The target was the bacterial co-chaperonin GroES.

Target sequence: MFEKIKPLYDRVLVKRIEMDNQTPGGIIIPDAAKDKAQTGQVIAIGGGRVLSDGKVAPLQVKVGDLVYFGKYAGTEAGDDYIIIPESELLGTIQK

Starting binder sequence: SLEAIKILRKMSKDYFIDVSAIIKDPELQDLKQMLSDMANEIDKVENDKLEQWLTKQIKRVSRKNKKKDALYEQVIKDLKEMLEQYKVLAQ

Folding the sequences together gives this model.
């Protein structure tokens, strides 16, 4: 449904993922962080931050990355999709 | 759908605000002003008129781009992407 949205600028389309106490990569998410942070997978990324000279600075995240972000970050885009500025991502989860 | 239009409208408004904020060059103040005007106008545009309204904004920006400025060109490209998403996803 909304997975086809192409974000612009520095925005990232993320699908929220429910996590237990442990991520697929073995990272343990403390219970306190579950109340304040959420995780998701990057579905699409914007073309990059437009600079004052018209050049585009690419985003640091990539499609497929696992990310975590604050409970109130971004804007709901339906069906557990969220559109988040890259600056509001708290980090990536790597294997 | 109405929910898709709501999301696209917010994405466009946020774009107008963000890009207008990065413009500091006195020679680009017309572009900054046009983007600020778009941010203030888009919530007043009815759903069935958003494509027409956006087409008009693309023409306005293109007319002011007499020197083929790189930021103007990027903004025009991004406005055209918005228009395509309205055509595809707003149905």
């Amino acid at each position: 449904m909304f997975e086809k949205i192409k974000p612009l600028y520095d925005r990232v389309l993320v699908k929220r993922i429910e996590m237990d106490n442990q991520t697929p990569g073995g990272i343990i998410i403390p219970d306190a962080a579950k109340d304040k942070a959420q995780t998701g997978q990057v579905i699409a990324i914007g073309g990059g931050r437009v600079l004052s000279d018209g050049k585009v600075a690419p985003l640091q995240v990539k499609v497929g990355d696992l990310v975590y972000f604050g409970k109130y970050a971004g804007t709901e885009a339906g069906d557990d999709y969220i559109i988040i500025p890259e600056s509001e991502l708290l980090g990536t989860i790597q294997k | 759908s109405l929910e898709a239009i709501k999301i696209l409208r917010k994405m466009s408004k946020d774009y107008f605000i963000d890009v207008s904020a990065i413009i500091k060059d006195p020679e680009l103040q017309d572009l900054k002003q046009m983007l600020s005007d778009m941010a203030n106008e888009i919530d007043k545009v009815e759903n069935d008129k958003l494509e027409q309204w956006l087409t008009k904004q693309i023409k306005r920006v293109s007319r002011k781009n007499k020197k083929k400025d790189a930021l103007y060109e990027q903004v025009i490209k991004d406005l055209k992407e918005m228009l395509e998403q309205y055509k595809v996803l707003a149905q």

Every structure and binding effect described here, however plausible, was computed rather than measured.

## Step 1: E73->N and D78->V

With E73->N and D78->V, both in binder helix 4, recognition of the target was predicted to improve. D78 had only grazed target V50, whereas valine settled against target L8, a greasy neighbour that probably suited it better than a carboxylate. Position 73 made no lasting contact either way. Elsewhere, binder Y15 gained target Y9, and binder V19 and L71 gained target V50. The pair became the running best.

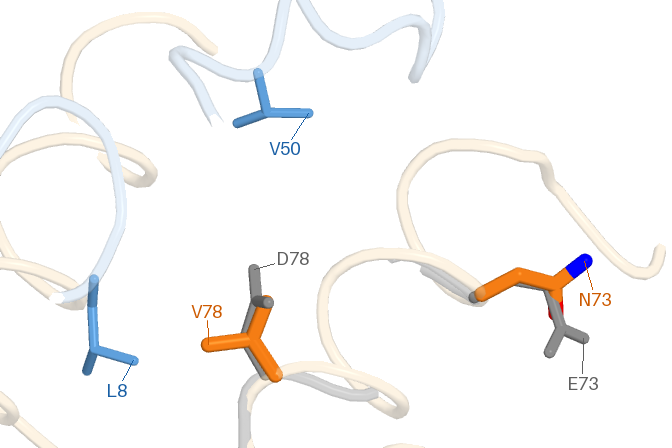
D78->V and E73->N near target L8 and V50, with old side chains gray, new ones orange and target residues blue. Here and below, any dashes link polar atoms that lie close in one sampled model; a bond that most other predictions lack is treated as absent in the text.

## Step 2: A4->L and Q85->I

Against the running best, A4->L with Q85->I lost heavily on predicted binding. The variant could not be placed reliably on the target. In helix 1, A4 had brushed target M1 and F2. In helix 4, Q85 had hydrogen-bonded to the backbone of target K6, which an isoleucine side chain cannot do. Either replacement could have been responsible.

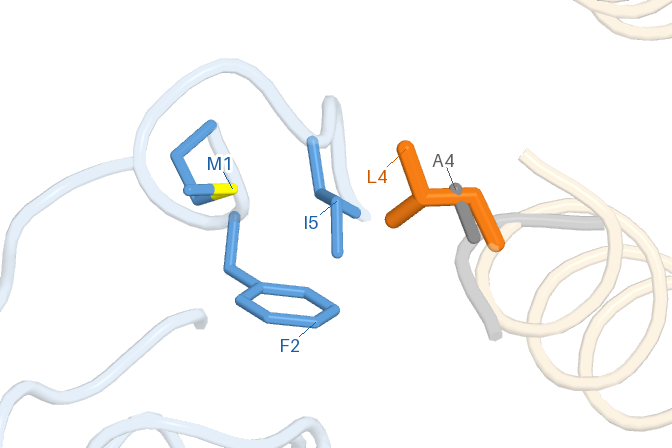
A4->L beside target M1, F2 and I5.

## Step 3: A70->G and V78->Y

Introduced into the binder, A70->G and V78->Y gave a severely compromised predicted affinity. No dependable complex emerged. A70 had lain lightly against target D53 and G54, and V78 against target L8. Glycine may have loosened helix 4, or tyrosine may have overfilled the valine's space.

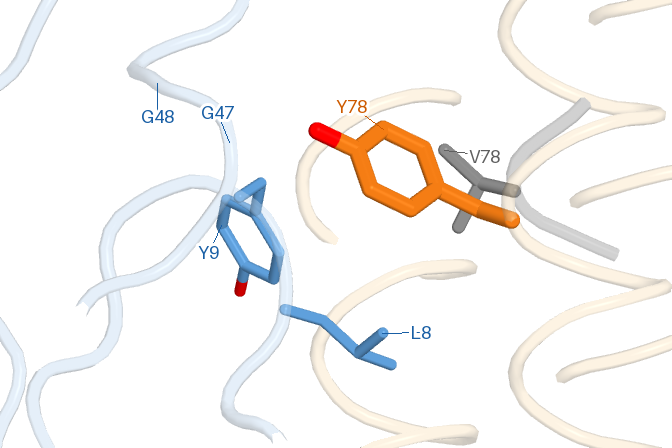
V78->Y with target L8, Y9, G47 and G48.

## Step 4: D18->T and A70->H

Once D18->T and A70->H were made, modelled recognition deteriorated sharply. Binder D18 had touched target Y9 and formed a salt bridge with target R11, despite the like charge of target D10 nearby. Threonine offered R11 only a neutral hydrogen bond, plausibly a poor exchange. Histidine leaned on target G54, but binder M11 lost target P7, and binder V19 and I22 lost target V50.

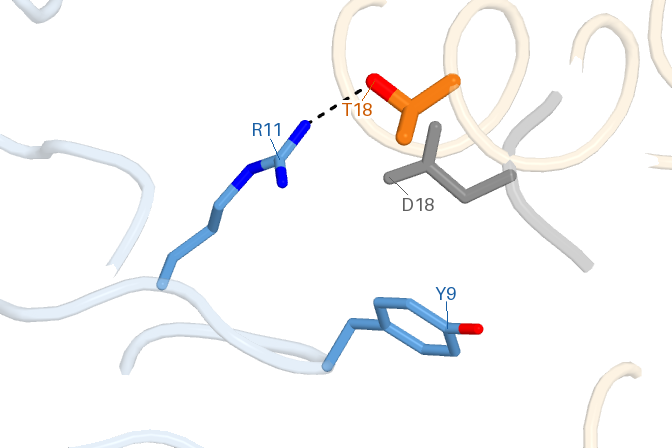
D18->T next to target Y9 and R11.

## Step 5: I7->L and D14->L

I7->L with D14->L likely bound far less well than the running best. Binder L7 kept the isoleucine's contacts with target F2, I5 and A77 and added I83. Binder L14, however, scarcely reached target R11, where aspartate had made a salt bridge, and binder M11 lost target L8. Putting a greasy group beside the arginine may have contributed.

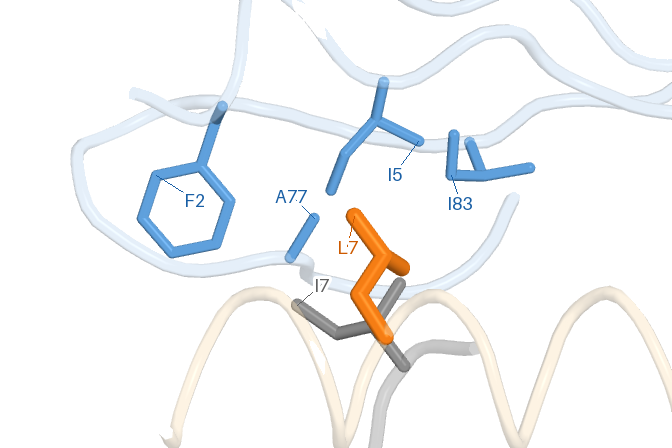
I7->L among target F2, I5, A77 and I83.

## Step 6: D18->W and Q74->Y

The affinity computed for D18->W with Q74->Y was badly compromised. No trustworthy binding position was found. Tryptophan removed the charge that had paired with target R11, while tyrosine put a large ring where glutamine had rested on target V50 and V56. Lost charge pairing and crowding were both possible causes.

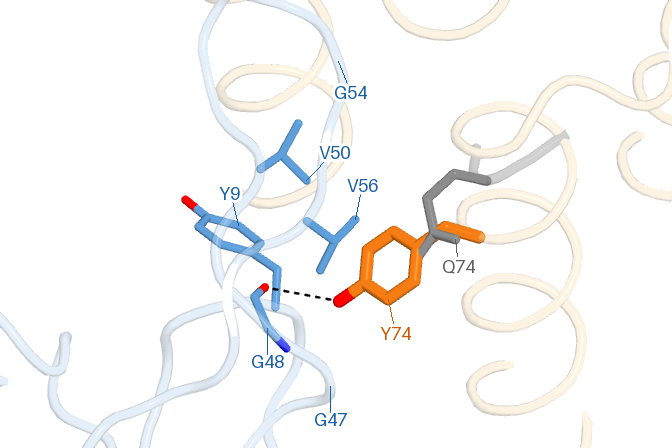
Q74->Y with target Y9, G47, G48, V50, G54 and V56.

## Step 7: Y15->V and Q74->Y

With Y15->V and Q74->Y, recognition was expected to deteriorate. Binder Y74 kept target V50 and V56, reached Y9 and hydrogen-bonded to the G48 backbone. In helix 1, the smaller V15 held target Y9 but lost L8, and binder M11 traded target I5 for R11. Losing the ring at 15 may have outweighed the new contacts. That Y74 could be accommodated here cast suspicion on W18 in step 6.

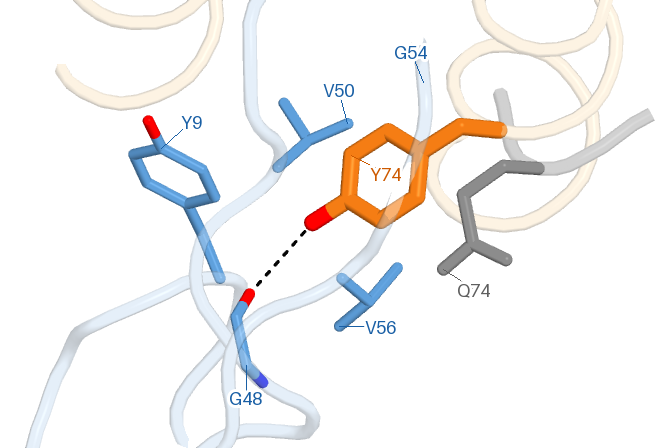
Q74->Y among target Y9, G48, V50, G54 and V56.

## Step 8: I7->V and M11->Y

Against the running best, I7->V with M11->Y was predicted to lose by a wide margin. The variant had no credible docked arrangement. Binder I7 had covered target F2, I5 and A77, and M11 had nestled among target I5, P7, L8 and I83. Valine may have underfilled this nonpolar patch, and a rigid tyrosine may not have fitted where flexible methionine did.

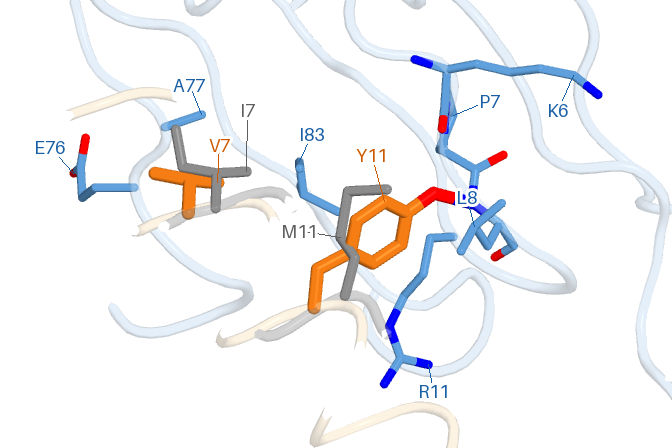
M11->Y and I7->V with target K6, P7, L8, R11, E76, A77 and I83.

## Step 9: Y15->F and D18->E

Introduced together, Y15->F and D18->E improved predicted affinity. Binder F15 let go of target L8 but stayed against Y9 and gained a backbone hydrogen bond to it, as did binder M11. E18 kept the salt bridge to target R11 and remained near D10, though it left Y9. Binder A4 took over target I5 from M11, while binder E3 and V19 lost target F2 and Y9, respectively. Retaining ring and charge in slightly different shapes perhaps seated helix 1 better. Both replacements joined the running best.

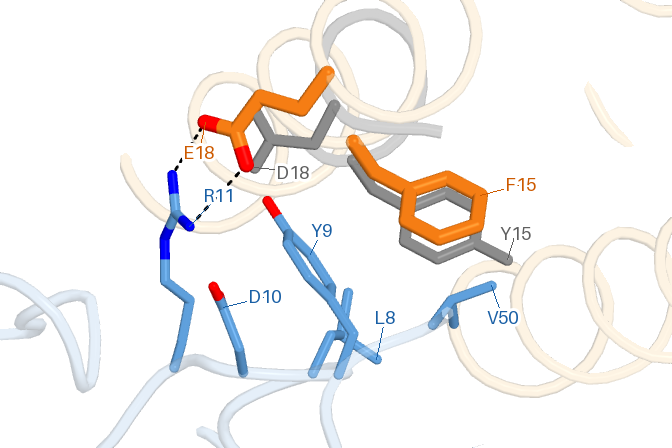
D18->E and Y15->F with target L8, Y9, D10, R11 and V50.

## Step 10: K10->R and E81->Y

After K10->R and E81->Y, computed recognition deteriorated greatly. In helix 4, Y81 lay more fully on target L8 than glutamate had, but in helix 1, R10 gave up the lysine's contact with target T75. Binder M11 lost its backbone hydrogen bond to target Y9, while binder E18 gained a hydrogen bond to that residue and binder E3 and I7 picked up target F2. These mixed changes did not explain so large a drop.

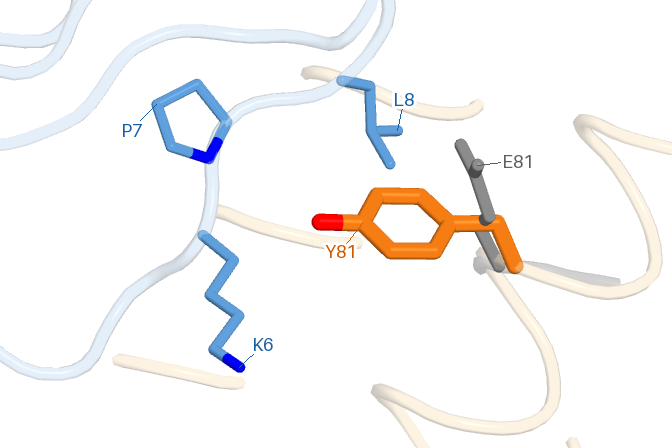
E81->Y beside target K6, P7 and L8.

## Step 11: D14->S and L71->M

D14->S with L71->M likely tied with the running best on binding. Serine gave up the salt bridge, only skimming target Y9 and R11. In helix 4, methionine added target V50 and S52 to the leucine's contact with G54, possibly compensating. The shifts at target F2 and Y9 seen in step 10 recurred, so they hardly accounted for that loss. The salt bridge at 14 appeared dispensable here, but the pair was not kept.

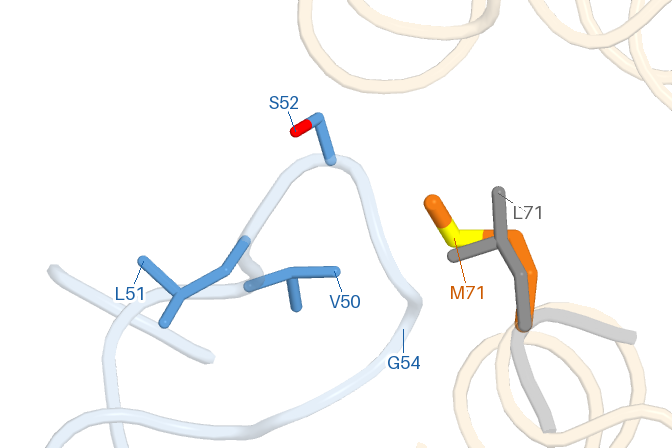
L71->M with target V50, L51, S52 and G54.

## Step 12: I22->N and Q74->M

Placed in the binder, I22->N and Q74->M left predicted affinity deeply compromised. The binding geometry became uncertain. Binder I22 had rested on target L51 and S52, and Q74 on target V50 and V56. Polar asparagine seemed a poor partner for that leucine, although methionine's part could not be separated.

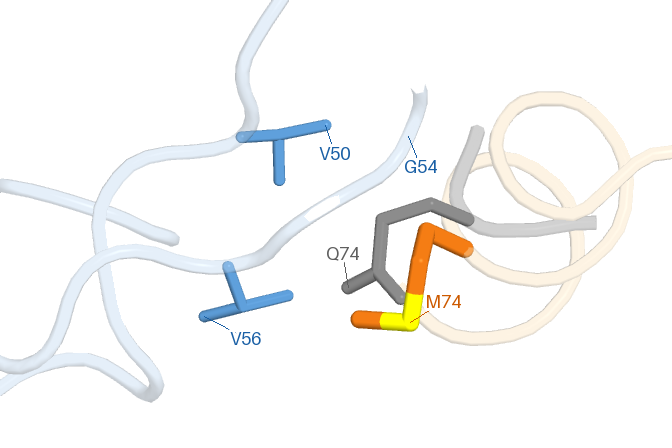
Q74->M near target V50, G54 and V56.

## Step 13: A4->L and F15->E

With A4->L and F15->E, modelled recognition fell steeply. No convincing complex was obtained. Leucine again enlarged the small binder residue lying against target I5. Glutamate replaced the ring on target Y9 with a charge, probably a poor match for an aromatic surface.

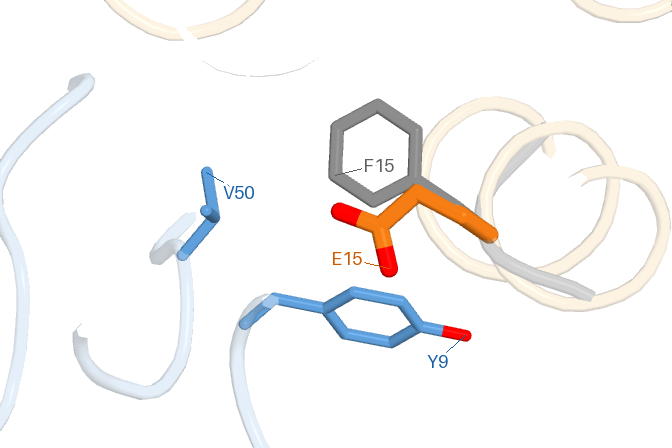
F15->E with target Y9 and V50, the variant laid onto the earlier design's pose.

## Step 14: M11->Y and F15->Y

Against the running best, M11->Y with F15->Y lost badly on expected binding. Its placement on the target was unreliable. Binder M11 had contacted target P7, L8, R11 and I83, and both M11 and F15 had made backbone hydrogen bonds to target Y9. Since earlier designs had tolerated Y15, and Y11 had also featured in step 8, crowding at 11 seemed the likelier cause.

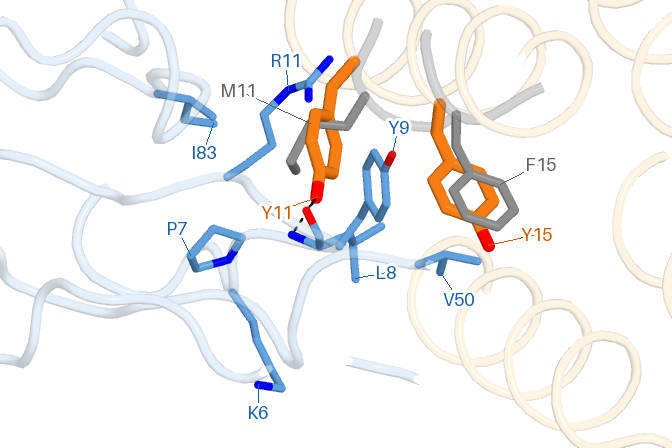
M11->Y and F15->Y with target K6, P7, L8, Y9, R11, V50 and I83.

## Step 15: D69->L and Q74->V

Introduced into the binder, D69->L and Q74->V gave an improved predicted affinity. Valine kept the glutamine's contacts with target V50 and V56 and added G54, suggesting that a compact nonpolar side chain suited this surface. Position 69, in a binder loop, stayed off the target, so any effect there was presumably indirect. Binder V19 regained target V50, and binder E18 hydrogen-bonded to target Y9 as M11 lost its backbone bond there. The pair was carried forward.

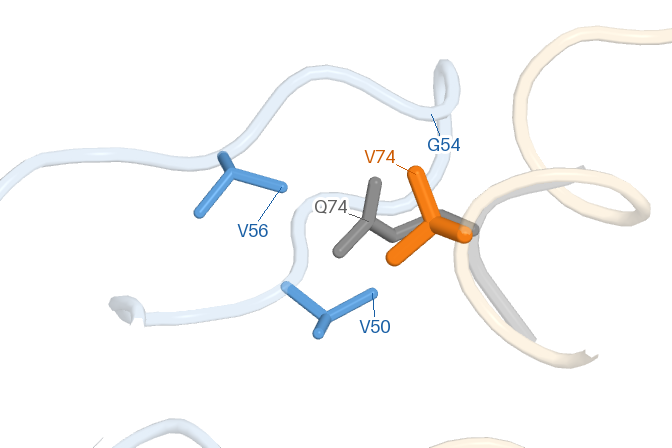
Q74->V against target V50, G54 and V56.

## Step 16: A4->E and F15->Y

When A4->E and F15->Y were made, recognition was predicted to deteriorate drastically. The variant found no well-defined position on the target. Glutamate brought bulk and charge where alanine had touched target I5, and tyrosine added a hydroxyl to the ring on target Y9. Position 4 may have needed to stay small, though it was never changed alone.

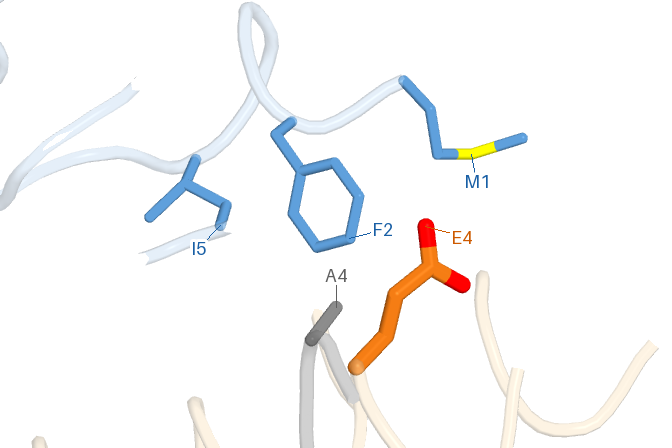
A4->E beside target M1, F2 and I5.

## What the predictions favored

The best design came from step 15 and carried Y15->F, D18->E, D69->L, E73->N, Q74->V and D78->V. Its modelled interface was confident, and its predicted binding was far better than the starting binder's.

Final binder sequence: SLEAIKILRKMSKDFFIEVSAIIKDPELQDLKQMLSDMANEIDKVENDKLEQWLTKQIKRVSRKNKKKLALYNVVIKVLKEMLEQYKVLAQ

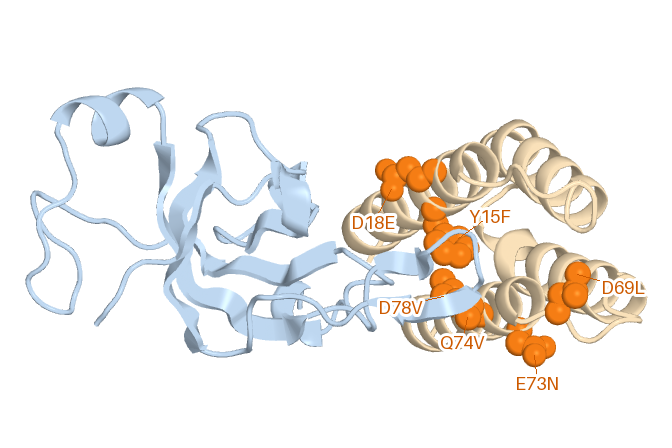
The final complex, with the target pale blue, the binder pale orange and side chains that differ from the start as orange spheres.

Replacements always came in pairs, so preferences at single positions remained inferences. Along binder helix 1, the predictions favored a small A4 against target I5, and aliphatic I7 and flexible M11 over target F2, I5, P7, L8, A77 and I83. They also favored K10 at target T75, an aromatic F15 on target Y9, and an acid at 18 for target R11, with the acid at 14 apparently less essential. Nonpolar V19 and I22 covered target V50 and L51.

Along binder helix 4, they favored small or aliphatic A70, L71 and V74 around target V50, G54 and V56, with M82 on target L8 and Q85 hydrogen-bonding to the target K6 backbone. V78 was retained, although its contact with target L8 did not persist.

The changes to avoid, as far as the predictions went, were enlarging binder position 4, placing tyrosine or tryptophan at 11, 18, 78 or 81, removing the ring at 15 or the charge at 18, and making 22 polar.